# An antibody Fv against a helical face of a hemerythrin domain

The binder covers a helical surface on a hemerythrin domain-containing protein from Thermithiobacillus. Nonpolar side chains run through this surface, bordered by polar and largely acidic ones.

Target sequence: METLQAAFIEDHHRADALFEAARQAIGAGDWALAQEHFSAFRRGIENHMRVEETFLFPAFEGAPGNADDPLTHILRKGHKDLRAFFEEVLEAILSQDAEEALEVMGTVQVILEQHDAKEENELYPAIDGLLQPQSATVLSELAARAA

Starting Fv: VH: QVQLPESGPRLVKPSETLSLTCSVSGESIDSSRQSWTWIRQHPGKGLEWIGNIFDPEKTDYSPSLKTRLTISIDTSKNQFYLRLNSATAADTAVYYCARGRGGNYLSPSYNGALDVWGQGTTVTVSS VL: DIVMTQSPLSLPVTPGEPASISCRSSQSLQRKKLIILLDWYLQKPGQSPQLLIYLASYLFSGVPDRFSGSGSGTYFTLKISRVEAEDVGVYYCMQRLQSPYTFGQGTKVEIK

Structure prediction before any mutation:
Amino acid sequence: METLQAAFIEDHHRADALFEAARQAIGAGDWALAQEHFSAFRRGIENHMRVEETFLFPAFEGAPGNADDPLTHILRKGHKDLRAFFEEVLEAILSQDAEEALEVMGTVQVILEQHDAKEENELYPAIDGLLQPQSATVLSELAARAA
Amino acid sequence: QVQLPESGPRLVKPSETLSLTCSVSGESIDSSRQSWTWIRQHPGKGLEWIGNIFDPEKTDYSPSLKTRLTISIDTSKNQFYLRLNSATAADTAVYYCARGRGGNYLSPSYNGALDVWGQGTTVTVSS
Amino acid sequence: DIVMTQSPLSLPVTPGEPASISCRSSQSLQRKKLIILLDWYLQKPGQSPQLLIYLASYLFSGVPDRFSGSGSGTYFTLKISRVEAEDVGVYYCMQRLQSPYTFGQGTKVEIK
């Protein structure tokens, strides 16, 4: 049975691949493919964030000793900021300006990498223990929207 | 995990060329998603950006050093280099290499944040 | 060239107290609505600089949450909510909007 930690890390890798595919399509001048890949990226990452916000963050916050831990507050703010940045990326892709699109994507990529690293290092190591009764449900939710 | 050790002669005579190597380990230097940067710090002073390279044809140099400066890259050795001709005592400094993330190689004016730094190497220019 | 001016240049602190460092640029560092090309670095004694904050307000991975950054346009602030002994060193702001990329003069934070 796949662990939640492993599943969420793998979902970050899947999202990264789609973001990179969008970037490569821009470099090749294929704006239809760029929009297709970035839209797939957005659908997948939005589901990923929703599952975290619905299941992972509340479980972490409810655990003994975590009531005042700032981690999930920081991660929730990260999700808000990422959603705003994804709008900036979409705007740049729709403008079909390769220099602008790649500049915005390069900036967003750093923000996303740092956000994901914080989750992988500080949140995910705990989630299998915290969500054990719900593990199958959480895995199903993560997989159901990945396409 | 990515490391950027600097190497090269620690003593350079005036008028000679200051040459340094940054060896990149833990990742490939030929990714189009990073810039590779030289920074220096004079004794008791702050940080000074020297220049960066994105690829062999896209360099950006500090105007104060540009006439004497060459930054180059060798992807087969996973290294990038600093050459500063006609060295003077004013070039005495600790030299750092650094990785910039988030830069756009199509437009080097949008340099990335310097998220990995070498340990620094002291170069003294003295007769 | 964009001139970066830090204040104060020397900041003696007592452990457990807050600290604040300002950085002012000679022109706006706003590249886009959400993209402010101002980063903060810390150089601890005897060490290389390390990235603390990027894009004015984003905390780099592994940096304690007692650090925060804010500001827009031409005026930026780094704050430490409760200074610890490990926070001593020289803090630099850096703009990367326009070549040549420039640092502030540095702010030396030390325990008094």
């Amino acid at each position: 049975m796949e662990t939640l930690q492993a599943a969420f890390i793998e979902d970050h890798h899947r999202a990264d691949a789609l973001f990179e595919a969008a970037r490569q399509a821009i470099g090749a001048g294929d704006w239809a493919l760029a929009q297709e890949h970035f839209s797939a990226f957005r659908r997948g990452i939005e589901n990923h964030m929703r599952v975290e916000e619905t299941f992972l963050f509340p479980a972490f916050e409810g655990a003994p000793g975590n009531a005042d831990d700032p981690l999930t507050h920081i991660l929730r703010k990260g999700h808000k900021d990422l959603r705003a940045f994804f709008e900036e990326v979409l705007e740049a892709i729709l403008s079909q300006d390769a220099e602008e699109a790649l500049e915005v994507m390069g900036t967003v990529q750093v923000i996303l990498e740092q956000h994901d690293a914080k989750e992988e290092n500080e949140l995910y190591p705990a989630i299998d223990g915290l969500l054990q009764p719900q593990s199958a449900t959480v895995l199903s939710e993560l997989a159901a929207r990945a396409a | 995990q990515v490391q950027l050790p600097e190497s090269g002669p620690r003593l350079v005579k005036p008028s000679e060329t200051l040459s340094l190597t940054c060896s990149v380990s833990g990742e490939s230097i030929d990714s189009s998603r990073q810039s590779w940067t030289w920074i220096r710090q004079h004794p008791g002073k702050g940080l000074e950006w020297i220049g960066n390279i994105f690829d062999p044809e896209k360099t950006d140099y500090s105007p104060s050093l540009k006439t004497r400066l060459t930054i180059s890259i060798d992807t087969s050795k996973n290294q990038f280099y600093l050459r500063l001709n006609s060295a003077t005592a004013a070039d005495t400094a600790v030299y750092y290499c650094a990785r910039g993330r988030g830069g756009n190689y199509l437009s080097p004016s949008y340099n990335g944040a310097l998220d990995v730094w070498g340990q620094g190497t002291t170069v003294t220019v003295s007769s | 060239d964009i001139v970066m001016t830090q204040s104060p240049l020397s900041l003696p602190v007592t452990p457990g107290e807050p600290a604040s460092i300002s950085c002012r640029s000679s022109q706006s560092l706003q590249r886009k609505k959400l993209i402010i090309l101002l980063d903060w670095y810390l150089q601890k004694p005897g060490q290389s600089p390390q990235l603390l904050i990027y894009l004015a307000s984003y905390l780099f991975s592994g940096v304690p949450d007692r650090f925060s950054g804010s500001g827009s346009g031409t005026y930026f602030t780094l704050k430490i909510s409760r200074v610890e002994a490990e926070d001593v060193g020289v803090y630099y702001c850096m703009q990367r909007l326009q070549s040549p990329y420039t640092f502030g003069q540095g702010t030396k934070v030390e325990i008094k």

H: and L: mark the binder's heavy and light chains, and unprefixed residues belong to the target. Numbering is sequential along each chain. All structures, and the effects of all mutations, are inferred by computation rather than measured. Each round mutates the current lead, initially the starting Fv, and is compared with it.

## Light-chain contacts at F85 and Q114

Round 1 pairs L:L34->F with L:Y58->G, and predicted binding deteriorates sharply. The phenylalanine keeps the leucine's contacts with A84 and F85 and adds E88. Glycine gives up the tyrosine's hydrogen bond to D81 and its packing against D81, F85 and I111, a plausible source of the loss.

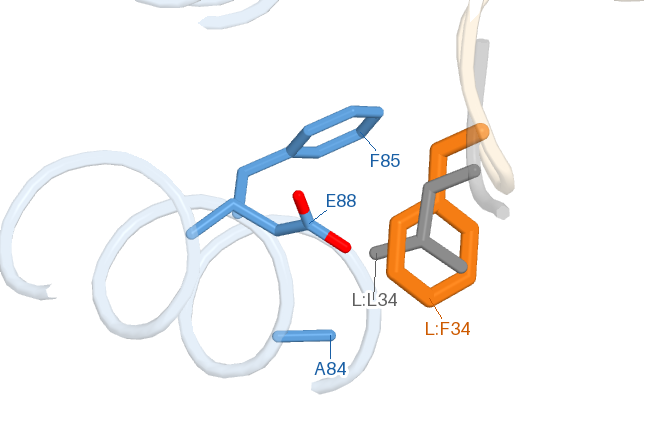
L:L34->F beside A84, F85 and E88, with the old side chain gray, the new one orange and target residues blue. The close-ups each come from a single predicted structure, whose polar contacts are dashed; the description keeps to bonds found in a majority of the models.

In round 2, the variant carrying L:Y54->L, L:Y58->G and L:S61->M is a weaker predicted binder. Framework residue L:Y54 spans V110, I111 and Q114, whereas leucine reaches only V110, and L:G58 again has no stable contact. Methionine keeps the backbone hydrogen bond to Q114 and adds A117, apparently too little to offset removing both rings.

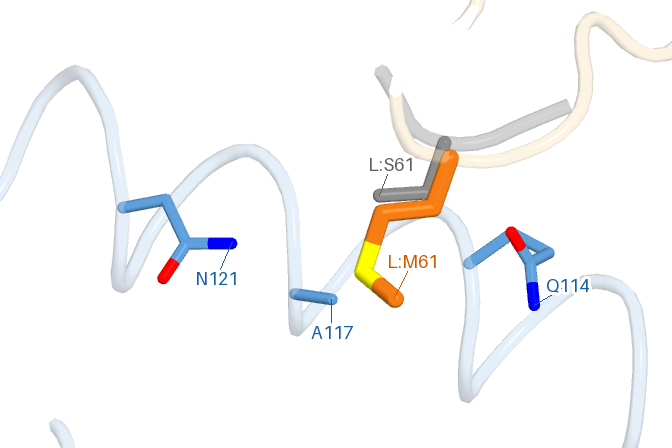
L:S61->M with Q114, A117 and N121.

## The charged border and the adjoining nonpolar patch

Round 3 combines H:S32->D, H:R33->I and L:K32->R, and is predicted to be affinity-neutral. The aspartate turns a glancing contact with R23 into a salt bridge. Isoleucine stays against Q109 but loses the arginine's hydrogen bond there and its salt bridge to E113. L:R32 moves its salt bridge from E100 to E103 and leaves V104. These gains and losses may cancel, and the lead is unchanged.

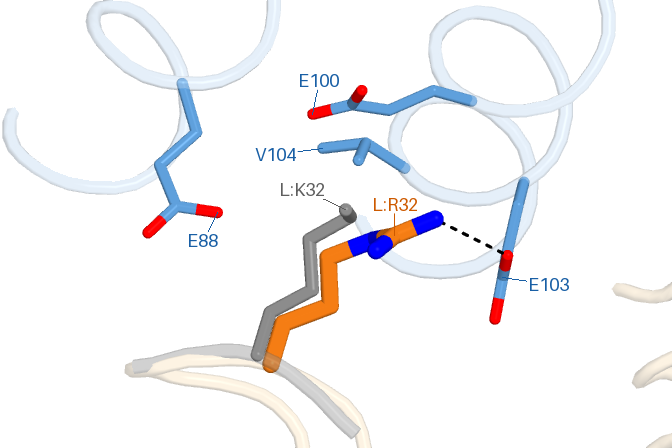
L:K32->R with E88, E100, E103 and V104.

For L:Y54->L, L:Y58->A and L:F60->H in round 4, the computed outcome is a loss. Leucine again meets only V110, and alanine merely grazes I111. Histidine replaces the phenylalanine's packing on Q114 with a hydrogen bond. As in round 2, reduced coverage of the nonpolar surface is a likely cost.

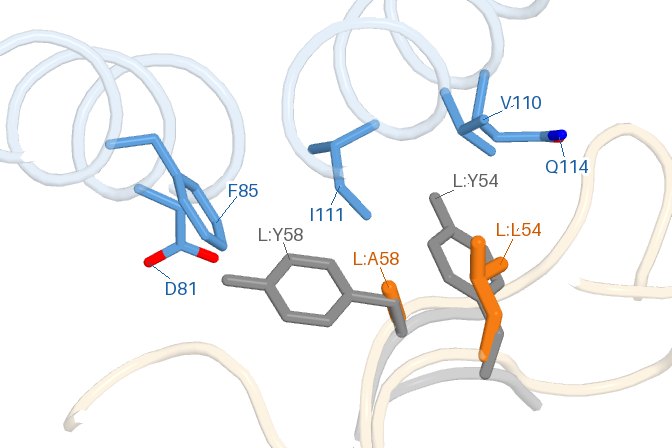
L:Y54->L and L:Y58->A with D81, F85, V110, I111 and Q114.

The round 5 variant, L:R31->A with L:L55->F, shows poorer predicted binding. Alanine loses the salt bridge to E103, although L:K32 picks one up. Phenylalanine meets the same T107 and I111 as leucine, while H:N104 loses its contacts with L102 and the E99 backbone. The larger ring may disturb how the loops sit, but its effect cannot be separated from the lost charge.

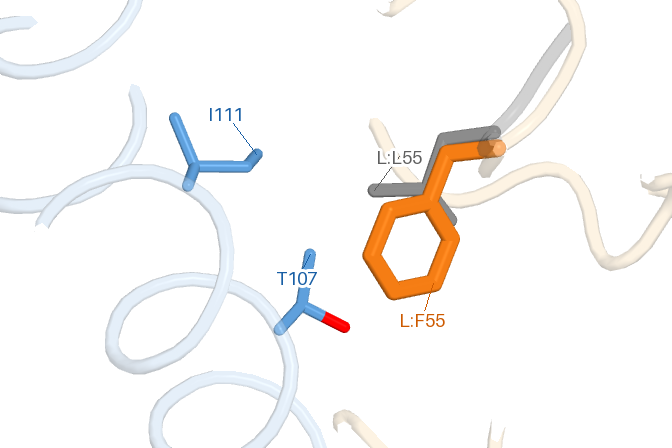
L:L55->F with T107 and I111.

When round 6 introduces H:R33->I and H:P56->S, the predicted verdict is no change, and the lead stays. Isoleucine trades the arginine's polar bonds for packing on G106 and Q109, and neither residue at H:56 engages the target steadily. Elsewhere, H:Y110 gains a hydrogen bond to T107. Together with round 3, this suggests that the salt bridge from H:R33 to E113 is replaceable.

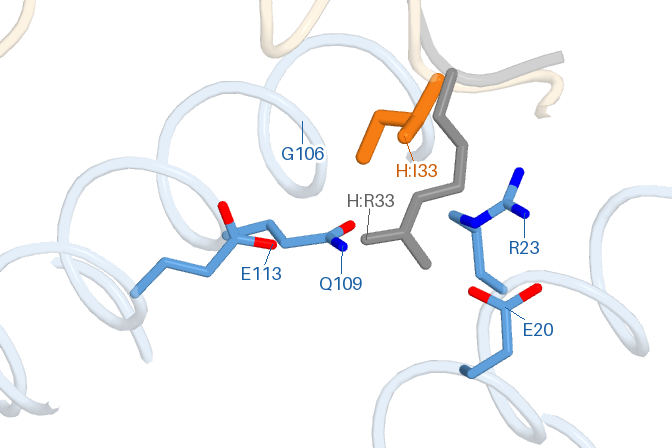
H:R33->I with E20, R23, G106, Q109 and E113.

## The surface from D81 to Q114

Round 7 brings L:L34->G, L:Y54->R and L:S61->T, and modelled binding falls steeply. Glycine vacates A84 and F85. Arginine hydrogen-bonds to Q114 but leaves I111, and threonine loses the backbone bond to Q114. New contacts, including a salt bridge from L:K33 to E91, apparently cannot make up for the lost nonpolar packing.

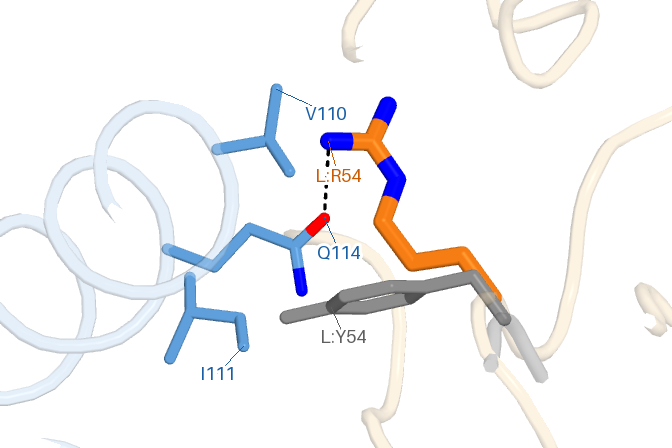
L:Y54->R with V110, I111 and Q114.

In round 8, H:R33->N, L:L55->F and L:F60->N give a weaker predicted binder. H:N33 keeps the contacts with Q109 but not E113, and L:N60 hydrogen-bonds to Q114 instead of packing on it. L:F55 adds V110, yet H:N104 loses its bond to E99 and L:K32 leaves V104, as with the same phenylalanine in round 5. L:D65 also approaches the like-charged D69, so several causes are possible.

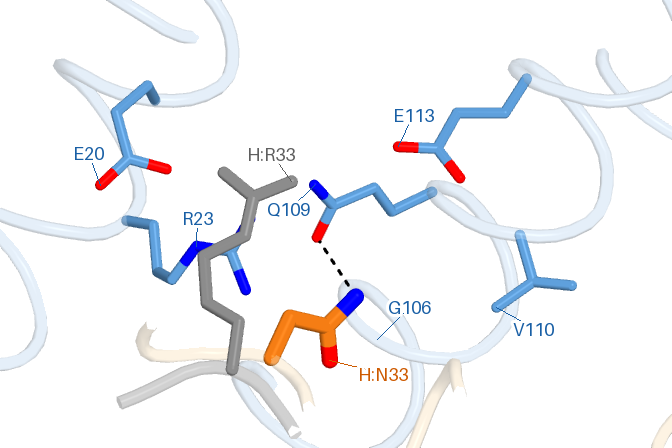
H:R33->N with E20, R23, G106, Q109, V110 and E113.

The round 9 set, L:I35->A, L:Y58->H and L:S61->M, is predicted to be strongly affinity-reducing. Alanine exchanges packing on T107 for a backbone hydrogen bond to E100. Histidine retains only F85, and methionine lies against Q114 and H115 without the backbone bond. The whole Fv shifts, breaking the salt bridges from H:R33 to E113 and L:R31 to E103, which suggests that the replaced residues help position it.

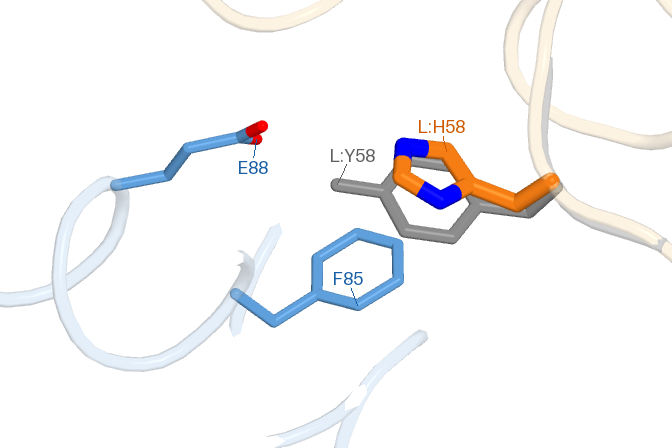
L:Y58->H with F85 and E88, the old binder superposed on the new pose.

With L:L34->W and L:Y54->Q in round 10, the expected outcome is a loss. Tryptophan keeps A84 and F85 and extends to E88. Glutamine touches I111 and hydrogen-bonds to Q114, but it leaves V110, and L:S61 loses its own bond to Q114. A polar contact seems a poor substitute for the tyrosine's broad face, though the tryptophan's bulk may also matter.

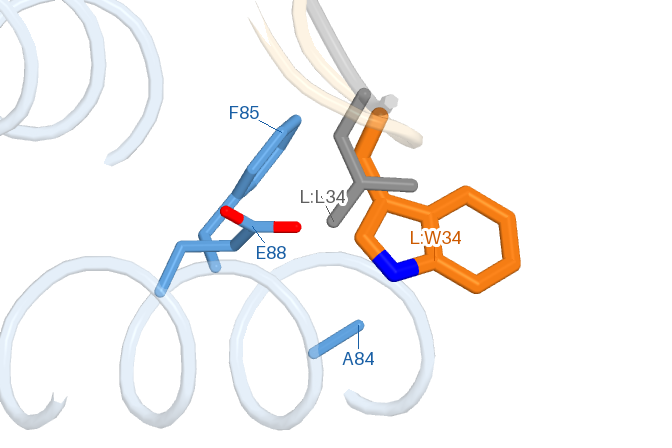
L:L34->W with A84, F85 and E88.

The round 11 variant, carrying H:Y110->L, L:L34->E and L:Y58->F, shows far poorer predicted binding. H:L110 loses contact with E103. Glutamate still reaches A84 and F85, but places a negative charge against nonpolar surface and beside E88. Phenylalanine preserves the tyrosine's packing but has no hydroxyl to offer D81. Any of these could contribute, and the starting Fv remains the lead.

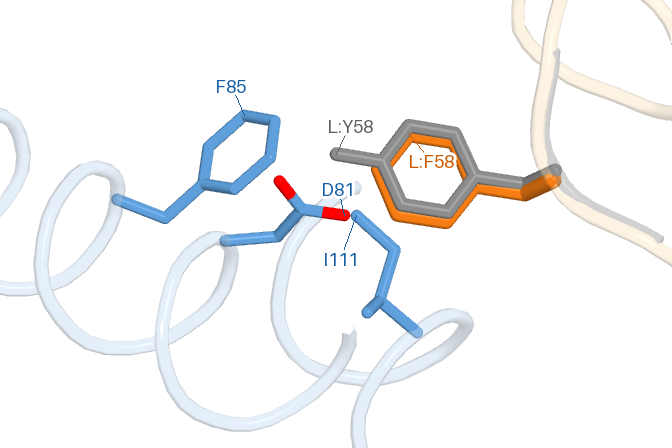
L:Y58->F with D81, F85 and I111.

## CDR-H1, CDR-H3 and CDR-L1 along the polar edges

Round 12 pairs H:S32->D with H:R33->K: predicted binding improves, and this variant becomes the current lead. Where serine only brushed R23, aspartate forms a salt bridge and also hydrogen-bonds to Q24, despite lying near E20. Lysine gives up the arginine's bonds to Q109 and E113 and only lightly touches E20, R23 and Q109. The same aspartate was part of a neutral set in round 3, so context appears to matter; a neighboring positive charge may ease its repulsion from E20.

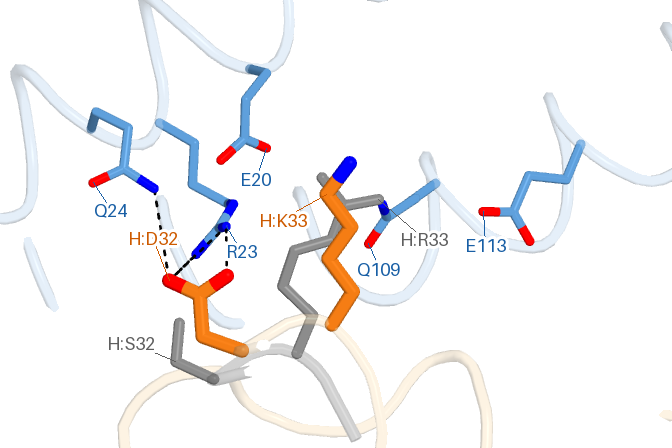
H:R33->K and H:S32->D with E20, R23, Q24, Q109 and E113.

In round 13, H:A113->V with L:R31->K gives an equivalent predicted binder, and neither is carried forward. Valine, like alanine, makes no stable contact here. Lysine keeps the salt bridge to E103 without the arginine's packing, suggesting that either positive side chain can serve.

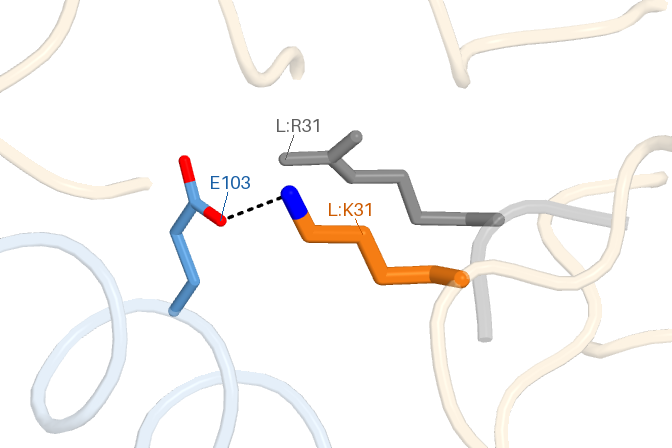
L:R31->K with E103.

Round 14 combines H:R101->N, H:A113->V and L:K32->T, is predicted to be affinity-enhancing, and supplies the new lead. Asparagine replaces the salt bridge to E113 with a hydrogen bond and packs on V110, which the valine now reaches too. Threonine gives up the lysine's salt bridges to E100 and E103 and hydrogen-bonds to E88, as does the backbone of L:K33. H:L106 gains A98, while L:Y58 leaves I111. The shorter side chains may let the loops settle closer, but no single mutation can take the credit.

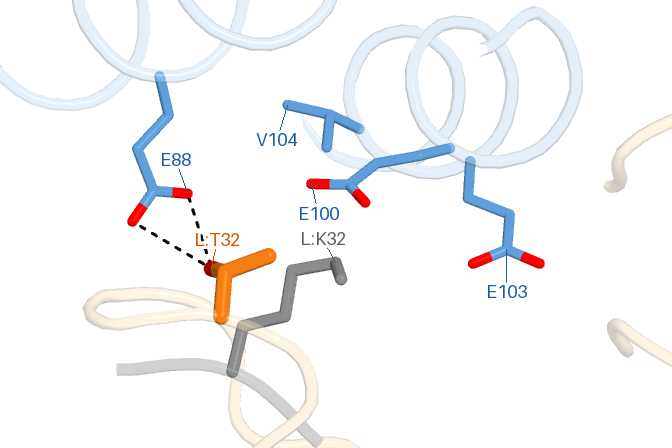
L:K32->T with E88, E100, E103 and V104.

For H:K33->N and L:T32->R in round 15, the predicted outcome is a loss, and the lead stands. In that lead, H:K33 forms a salt bridge with E20 and packs on R23 and Q109; asparagine offers only a hydrogen bond to Q109. Arginine turns toward E100 and V104, and the hydrogen bonds to E88 from L:T32 and the backbones of L:K33 and L:L34 disappear. Either lost anchor could explain the decline.

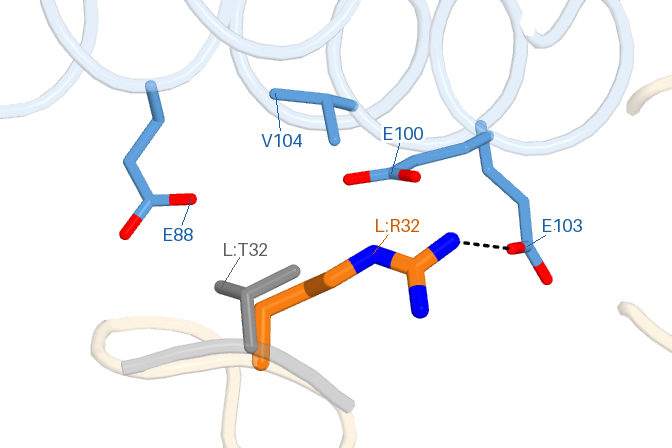
L:T32->R with E88, E100, E103 and V104.

## What the target wants from a binder

The best design is the round 14 lead, which carries H:S32->D, H:R33->K, H:R101->N, H:A113->V and L:K32->T. It is predicted to bind far better than the start, with a confidently modelled interface.

Final Fv: VH: QVQLPESGPRLVKPSETLSLTCSVSGESIDSDKQSWTWIRQHPGKGLEWIGNIFDPEKTDYSPSLKTRLTISIDTSKNQFYLRLNSATAADTAVYYCARGNGGNYLSPSYNGVLDVWGQGTTVTVSS VL: DIVMTQSPLSLPVTPGEPASISCRSSQSLQRTKLIILLDWYLQKPGQSPQLLIYLASYLFSGVPDRFSGSGSGTYFTLKISRVEAEDVGVYYCMQRLQSPYTFGQGTKVEIK

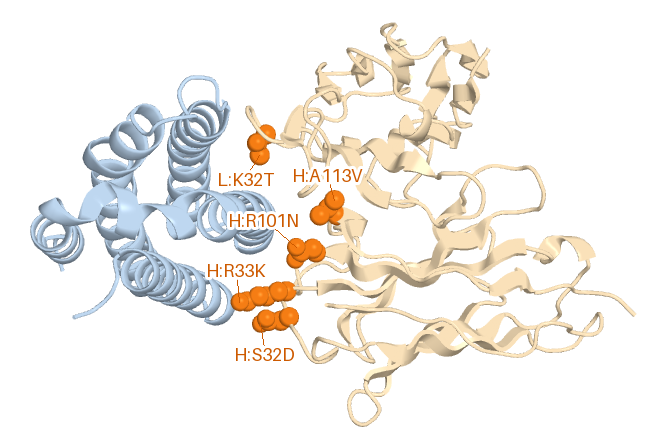
The final complex, with the target pale blue, the binder pale orange and side chains that differ from the start as orange spheres.

The predictions favor keeping the light-chain core: leucine at L:34 on A84 and F85, isoleucine at L:35 and leucine at L:55 around T107, and tyrosines at L:54 and L:58, the latter bonded to D81. L:F60 and the backbone of L:S61 hold Q114. Every variant altering this core fares worse, although each carries several mutations. In CDR-H3, H:N104, H:L106 and H:Y110 cover the stretch from A98 to T107.

At the edges, the predictions favor an acid at H:32 for R23, lysine at H:33 for E20, and a positive charge at L:31 for E103. Short polar side chains at H:101 and L:32 meet E113 and E88, alongside valine at H:113 against V110. They argue against removing the tyrosine rings, enlarging L:55, putting glycine or an acid at L:34, and assuming that every target glutamate needs a salt bridge.